Scientist: What surface of the target does this binder cover?

Colleague: The target is a bacterial Lrp/AsnC family leucine-responsive transcriptional regulator. The 73-residue minibinder covers an exposed strand edge, the loop after it and a neighbouring helical surface. All the structures and binding effects here come from computation, not measurement.

Scientist: The target sequence is: MDTIDRQILRELQRNARITNEELAEKVHLSPSPCLRRVRKLEANGLIEGYSAKVNQEACGLAMNVFVSVRLEKPEEHIIRHFEEAVATLDEIIECYLIAGNRDYLLRVVAADLKDYERFIRERFSKVPGIDSIESSFAFGHVKQQAGLPL

And the starting binder is: GPPTFAELVEIAFKKYRAAYYKGKGVAALFTKPIVKDKEIEKEQLFVRYKSGEVKQLVPEDDKGNLKEVDPEN

Predicted complex (target, then binder):
Amino acid sequence: MDTIDRQILRELQRNARITNEELAEKVHLSPSPCLRRVRKLEANGLIEGYSAKVNQEACGLAMNVFVSVRLEKPEEHIIRHFEEAVATLDEIIECYLIAGNRDYLLRVVAADLKDYERFIRERFSKVPGIDSIESSFAFGHVKQQAGLPL
Amino acid sequence: GPPTFAELVEIAFKKYRAAYYKGKGVAALFTKPIVKDKEIEKEQLFVRYKSGEVKQLVPEDDKGNLKEVDPEN
Repeated sequence: MDTIDRQILRELQRNARITNEELAEKVHLSPSPCLRRVRKLEANGLIEGYSAKVNQEACGLAMNVFVSVRLEKPEEHIIRHFEEAVATLDEIIECYLIAGNRDYLLRVVAADLKDYERFIRERFSKVPGIDSIESSFAFGHVKQQAGLPL
Repeated sequence: GPPTFAELVEIAFKKYRAAYYKGKGVAALFTKPIVKDKEIEKEQLFVRYKSGEVKQLVPEDDKGNLKEVDPEN
């Protein structure tokens, strides 16, 4: 990945609806070589896709909760079932395996604390294999991810 | 009537978020539900201070006031 590719990625992270002609102008290329570079970045997986950034608070999902989960046993079928269940729960927008002892860190979004508590009680606590849950409530969303620091 | 657990967490969230911004040494607000047989048996609410001290938050009265107590084992 060279300096021009990095500039292309920065511009696309800022506005993916930019026209190829405008993008080429910003990175100091003519349109044809610019398009070729974009297609290469798509083909080699550096561009994984395109999506809209959605304002969480404006959509009524202002609550962020960070959830630590420990599984009962380090058995592969328990791990697989947990991870499959997490994949079906739209309220969980990120899930990381932090420690090798089956500790997961999740970012859960909800409209408010009442909705979050209902989600835990009625849905998440039903996921097989959970030994313990700890929920840490975000006091503020100080910085929203604007993109990778390219 | 007395507030639900979710309502107590909301009251605590507002109080301790304000205390955090006033520099009162608040580090975190968190819960630890006890889950058995896919049901929540007990819901506990905690504040941790930057000193490392952890206090459990319990109702002081039926009007939503909270008090800090030493955590249960």

Do p.Val9Ser and p.Tyr16Met together undermine what that binder does well?

Colleague: No, the design is predicted to keep pace, so the start remains the best design so far. In the binder's first helix, Val9 packs against the target's Leu113 and Phe137, while the smaller serine reaches only Leu113. Met16 rests on target Phe139, which the tyrosine only grazed, and the binder's first strand gains backbone hydrogen bonds. Gains and losses may cancel.

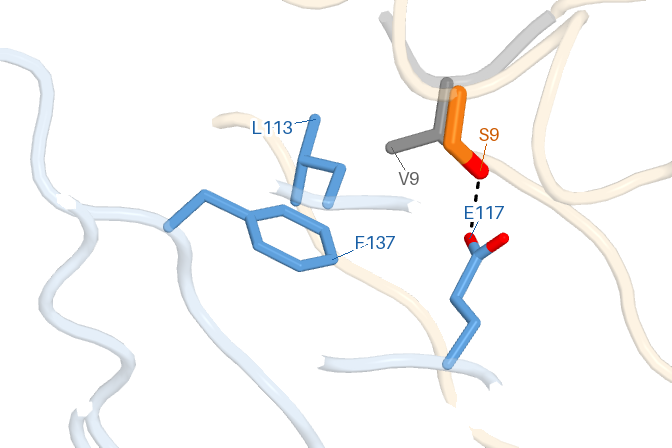
The p.Val9Ser change near target Leu113, Glu117 and Phe137, with the old side chain gray, the new one orange and target residues blue. Only one of the repeated predictions is pictured each time, with dashes for its possible hydrogen bonds; the discussion ignores those that don't recur across predictions.

Scientist: Is it true that p.Glu7Asp would leave binding unaffected?

Colleague: Yes, essentially, in the prediction, and it isn't kept. Glu7 on the first helix has no steady target contact. The shorter aspartate forms a salt bridge with target Lys114, but exposed charge pairs often earn little because they compete with water.

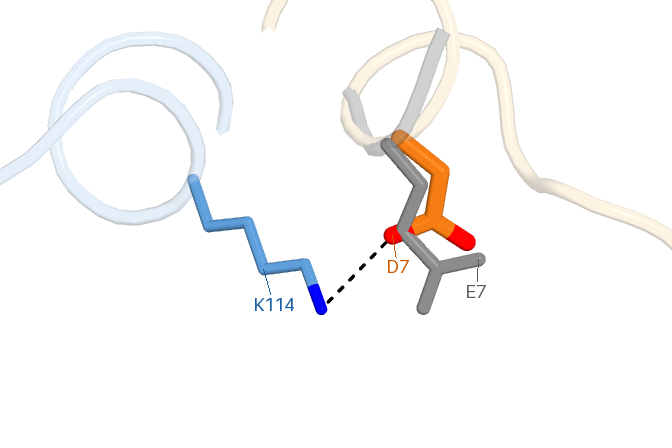
The p.Glu7Asp change with target Lys114.

Scientist: I'm worried p.Glu10Met with p.Lys38Leu might wreck binding. Should I be?

Colleague: Yes, binding is predicted to worsen sharply. Binder Glu10 lay against target Leu113, near the like-charged Asp112. Binder Lys38, in a loop, touched target Lys126 and hydrogen-bonded to it through the backbone. With both made hydrophobic, the binder has no reliable placement, and I can't blame either change individually.

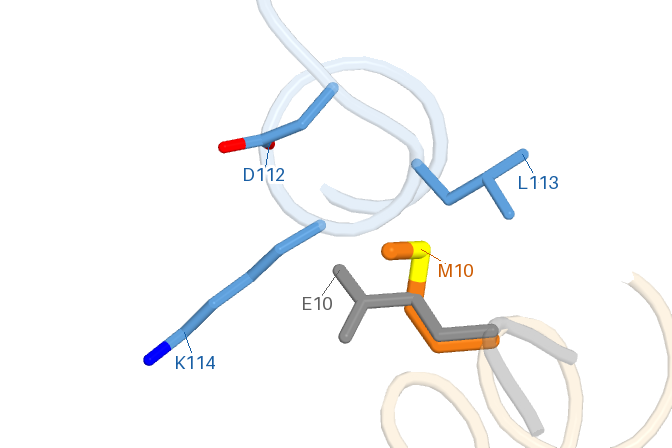
The p.Glu10Met change laid onto the earlier design's pose, with target Asp112, Leu113 and Lys114.

Scientist: Suppose someone swapped in p.Ala6Ile. Would that be an upgrade?

Colleague: No, it's predicted to be more of a wash. Ala6 on the first helix touches target Glu117. Isoleucine also reaches Leu113 and Lys114, but binder Phe13 loses target Ala138. There seems to be room for bulk without much reward.

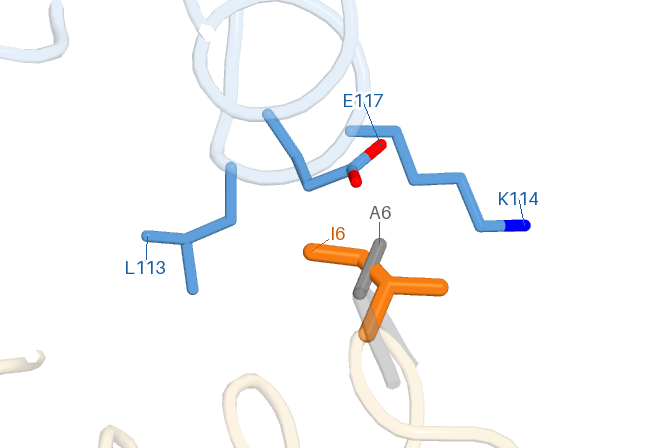
The p.Ala6Ile change with target Leu113, Lys114 and Glu117.

Scientist: Is p.Arg17Ile an improvement or a regression over the best design so far?

Colleague: A large predicted regression. Arg17, further along that helix, lies against target Phe139 and hydrogen-bonds to its backbone. Isoleucine is shorter and has no side-chain donor, which may be why no dependable pose emerges.

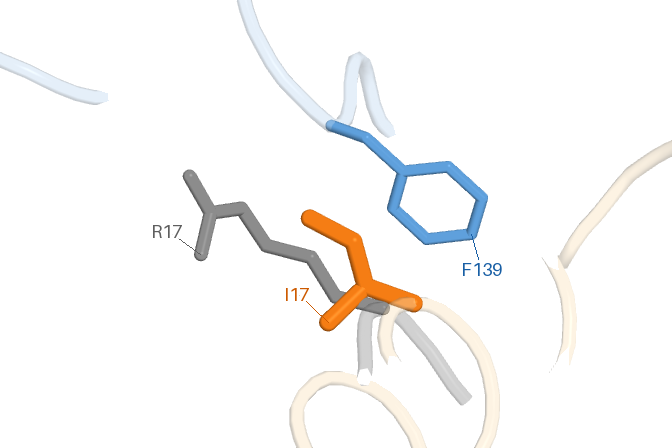
The p.Arg17Ile change with target Phe139.

Scientist: Does p.Glu10Asp disrupt association with the target?

Colleague: No, modelled association is about the same. Aspartate keeps the negative charge but only brushes target Leu113, where glutamate packed against it. That contact looks dispensable.

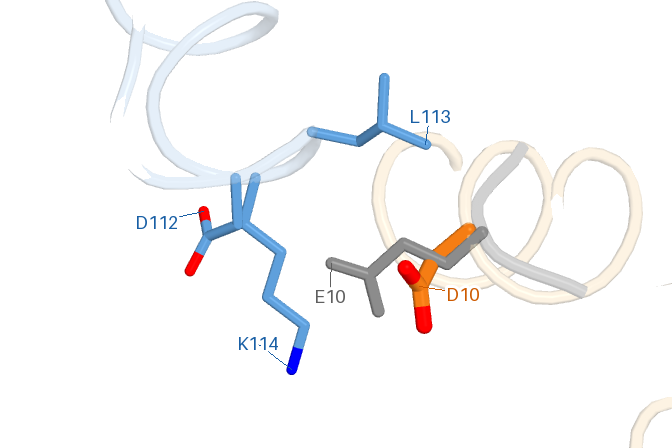
The p.Glu10Asp change with target Asp112, Leu113 and Lys114.

Scientist: Does p.Glu10Ala undermine the best design so far?

Colleague: No, it's predicted to hold level. Alanine still touches target Leu113 and removes the like charge beside Asp112, so that repulsion probably costs little. This tolerance casts some suspicion on the earlier leucine at binder position 38, though methionine at 10 could have been a problem of its own.

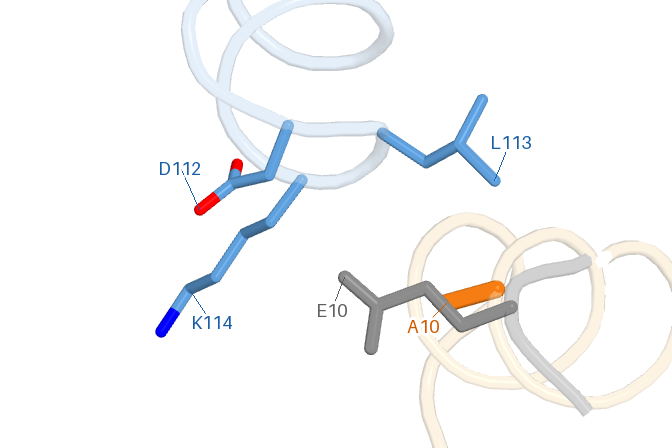
The p.Glu10Ala change with target Asp112, Leu113 and Lys114.

Scientist: Would p.Glu39Asp leave binding unaffected?

Colleague: Yes, predicted binding hardly moves. Either acid on the binder's second strand forms a salt bridge with target Lys126, perhaps because lysine is flexible enough to adjust. Binder Phe13 loses target Ala138 and binder Lys32 loses target Glu134, at no evident cost. We still have the starting design.

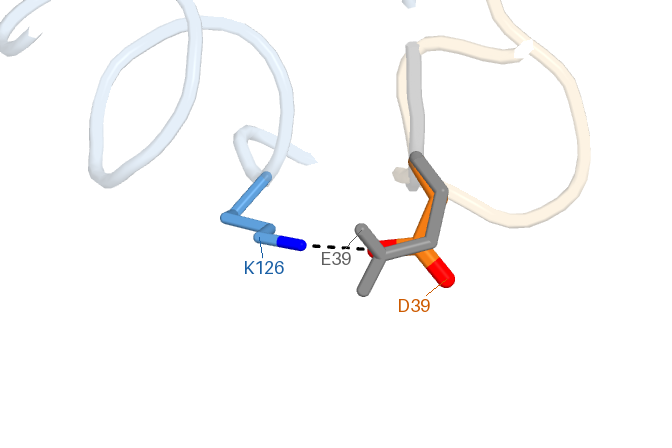
The p.Glu39Asp change with target Lys126.

Scientist: Should I worry that p.Val35Ile might wreck binding?

Colleague: No, it's predicted to enhance it, and this becomes the best design so far. Val35 on the binder's first strand touches target Ser125. Isoleucine keeps that contact and reaches target Ile133 too. It retains the branched shape that suits a strand, and its extra carbon probably buries more hydrophobic surface.

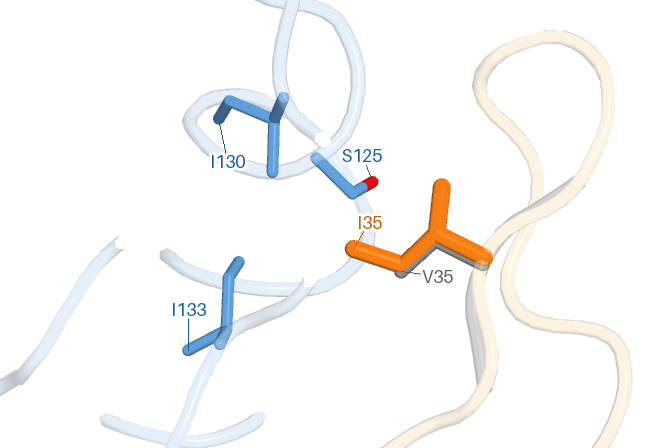
The p.Val35Ile change with target Ser125, Ile130 and Ile133.

Scientist: With Ile35 in place, would p.Glu7Asp be an upgrade?

Colleague: No, the prediction is again a wash. Aspartate pairs with target Lys114 where glutamate had no lasting partner, but that isn't enough to carry it forward.

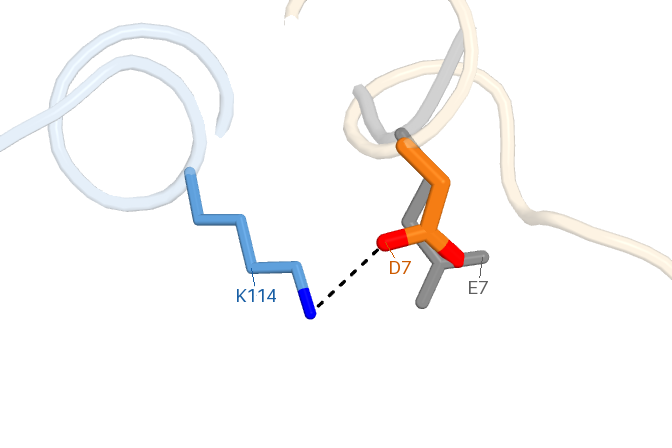
The p.Glu7Asp change beside target Lys114.

Scientist: Is p.Tyr20Arg with p.Tyr21Phe an improvement or a regression?

Colleague: A predicted regression. Both sit on the first helix. Arg20 still lies against target Phe139, but without tyrosine's aromatic ring. Tyr21 lightly touched target Phe139 and Gly140, whereas phenylalanine, lacking the hydroxyl, holds no steady contact. Either loss could be responsible.

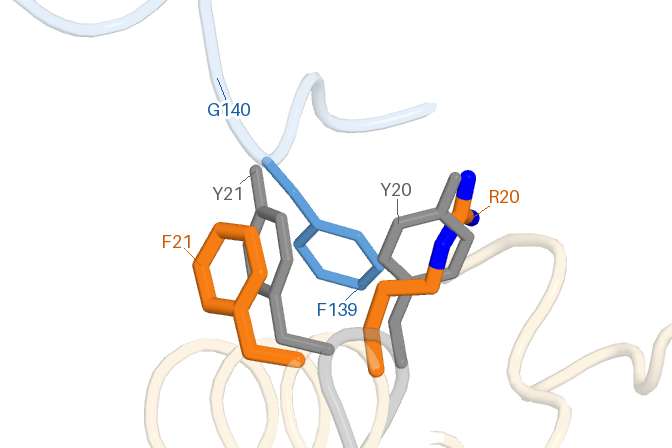
The p.Tyr20Arg and p.Tyr21Phe changes with target Phe139 and Gly140.

Scientist: Does p.Ile34Asp disrupt association?

Colleague: Yes, modelled association weakens. Neither residue makes steady contact with the target, so the contacts don't explain it. Aspartate is generally a poor strand former and might unsettle the binder's first strand.

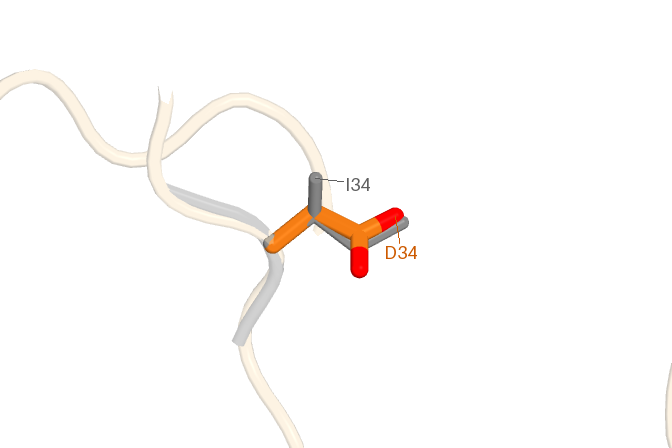
The p.Ile34Asp change, with no target residue close enough to draw.

Scientist: Does p.Glu41Val undermine the best design so far?

Colleague: No, it's expected to keep pace, and it isn't adopted. Valine generally suits a strand, but neither it nor glutamate engages the target from this spot on the binder's second strand.

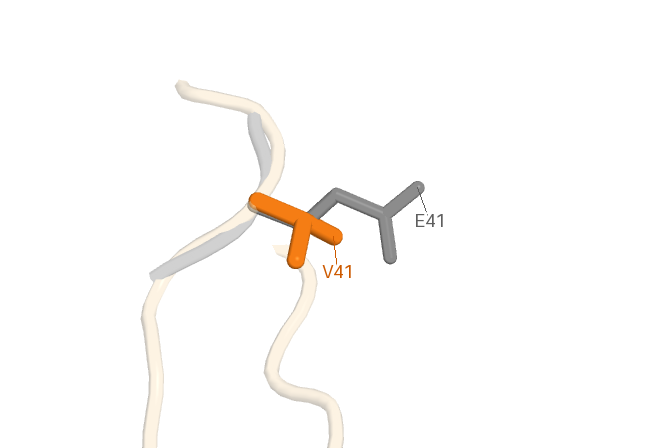
The p.Glu41Val change, with no target residue near enough to show.

Scientist: Is it true that p.Phe13Ile would leave binding unaffected?

Colleague: No, predicted binding drops. From the first helix, Phe13 contacts target Met63, Leu113, Phe137, Ala138 and Phe139. Isoleucine keeps only Phe137, and binder Leu29 loses its packing there. Binder Ala6 shifts from target Glu117 to Leu113 and binder Tyr16 settles onto Phe139, but that doesn't compensate. The patch seems to need a broad ring.

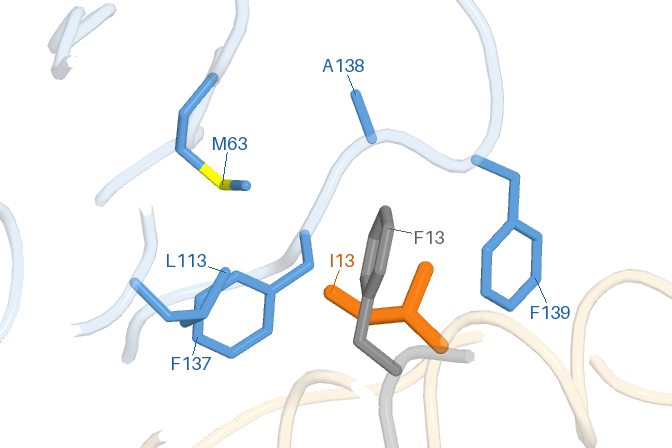
The p.Phe13Ile change with target Met63, Leu113, Phe137, Ala138 and Phe139.

Scientist: I'm worried about p.Tyr16Phe. Should I be?

Colleague: No, it's predicted to leave binding alone. Either ring at this helix position only skims target Phe139, so the hydroxyl appears to contribute little.

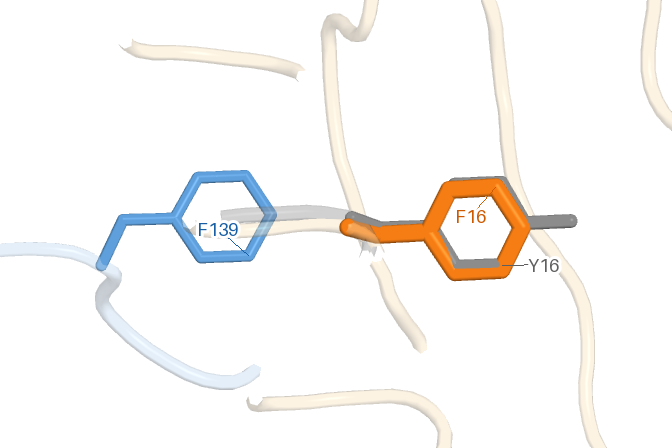
The p.Tyr16Phe change with target Phe139.

Scientist: Suppose someone swapped in p.Ile35Ser. An upgrade?

Colleague: No, a large predicted downgrade. Ile35 packed against target Ser125 and Ile133, and with serine the binder finds no convincing pose. Isoleucine ahead of valine, with small, polar serine far behind, suggests this position needs hydrophobic bulk.

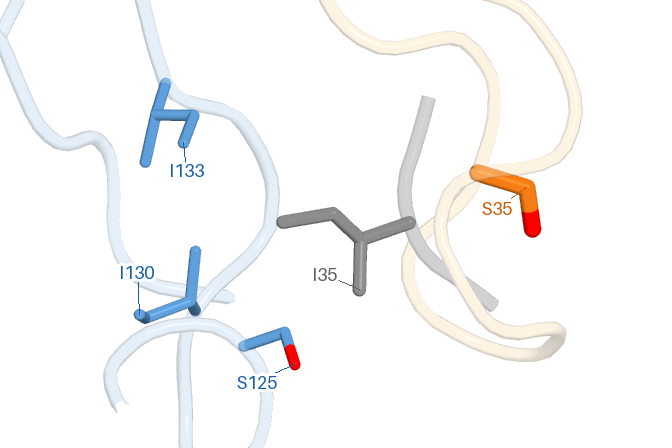
The p.Ile35Ser change with target Ser125, Ile130 and Ile133.

Scientist: Is combining p.Glu7Asp and p.Glu41Val an improvement or a regression?

Colleague: A predicted improvement, and both join Ile35 in the best design so far. Asp7 gains the salt bridge with target Lys114, Val41 stays clear of the target like the glutamate it replaces, and binder Phe5 now packs against target Glu117. Each change alone was neutral, so two small benefits may be adding up, though the contacts don't explain valine's part.

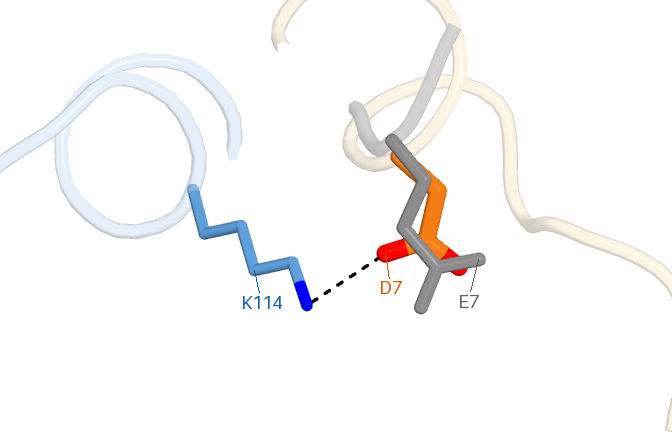
The p.Glu7Asp change from this pair, with target Lys114.

Scientist: Do p.Phe13Ile and p.Val26Leu together disrupt association?

Colleague: Yes, severely, in the prediction. Phe13 filled the hydrophobic patch around target Phe137, and Val26, in a binder loop, leaned on target Phe139. The variant has no trustworthy pose. Ile13 already hurt on its own and Leu26 may compound that, but we never see the leucine alone.

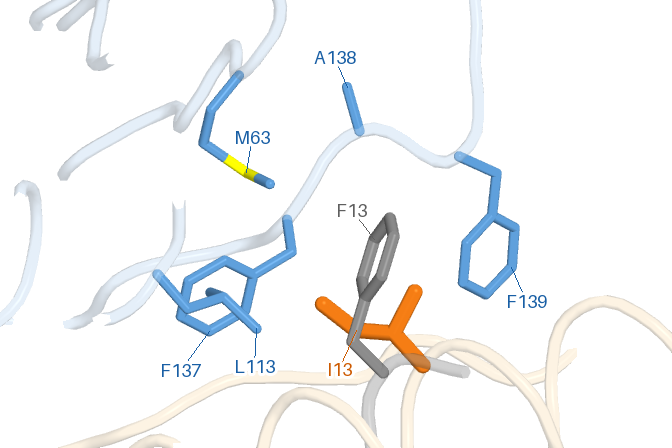
The p.Phe13Ile change with target Met63, Leu113, Phe137, Ala138 and Phe139 drawn.

Scientist: Does p.Pro33Gln undermine what the best design so far does well?

Colleague: No, it's predicted to build on it substantially, and it's kept. Pro33 on the first strand packed against target Ile133. Glutamine makes a backbone hydrogen bond with Ile133 and also hydrogen-bonds to target Glu117. Binder Ile35 gains packing on target Ile130 and a backbone bond with Asp131, while target Lys114 trades binder Ala6 for Glu10.

Proline has no backbone NH, so replacing it plausibly helps the strands pair. But similar backbone bonds appeared in the Ser9 and Met16 design with no net gain, so the link to Glu117 may matter too.

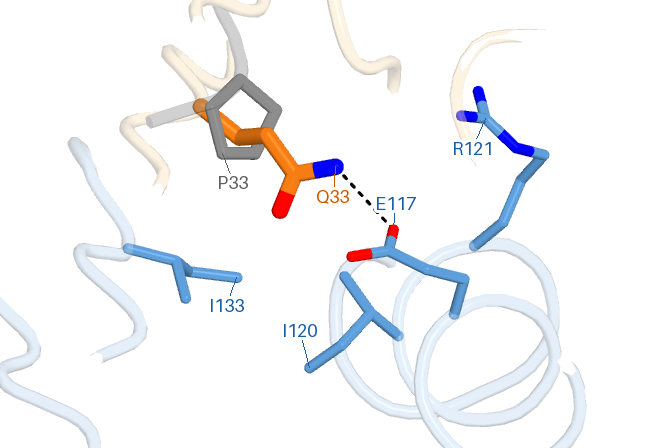
The p.Pro33Gln change with target Glu117, Ile120, Arg121 and Ile133.

Scientist: Which design is best overall?

Colleague: The one carrying p.Glu7Asp, p.Pro33Gln, p.Val35Ile and p.Glu41Val. It's predicted to bind far better than the start, with a confidently modelled interface.

Its sequence is: GPPTFADLVEIAFKKYRAAYYKGKGVAALFTKQIIKDKEIVKEQLFVRYKSGEVKQLVPEDDKGNLKEVDPEN

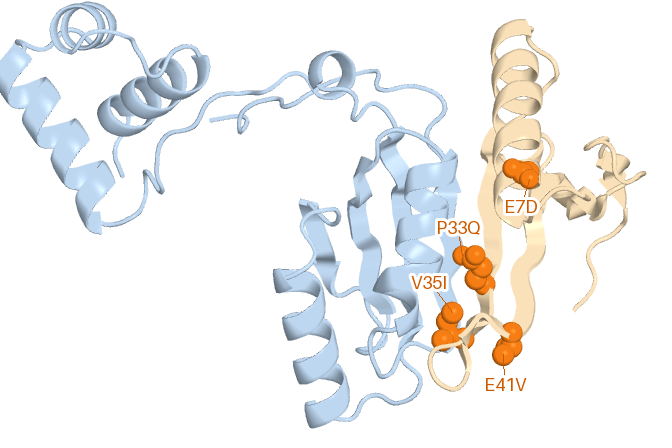
The final complex, with the target pale blue, the binder pale orange and side chains that differ from the start as orange spheres.

Scientist: So what does this target want from a binder?

Colleague: The predictions favor a strand paired along the target's edge, with binder Leu29, Thr31, Gln33 and Ile35 bonding through the backbone to target Phe137, Ser135, Ile133 and Asp131. Position 33 does best with glutamine, which can reach target Glu117, and position 35 with a bulky, branched hydrophobe.

On the binder's helix, they favor an aromatic ring at 13 for the patch around target Leu113 and Phe137, and a long hydrogen-bond donor at 17 for the backbone of target Phe139. Tyr20 and Tyr21 are best kept beside that same residue. At the rim, binder acids at 7, 10, 39 and 43 meet target Lys114, Lys126 and Arg121, though single changes at 7, 10 and 39 made little difference. Asp7 helped only together with Val41.

They argue against proline at 33, aspartate at 34, serine at 35, isoleucine at 13 or 17, and the combination of Met10 with Leu38.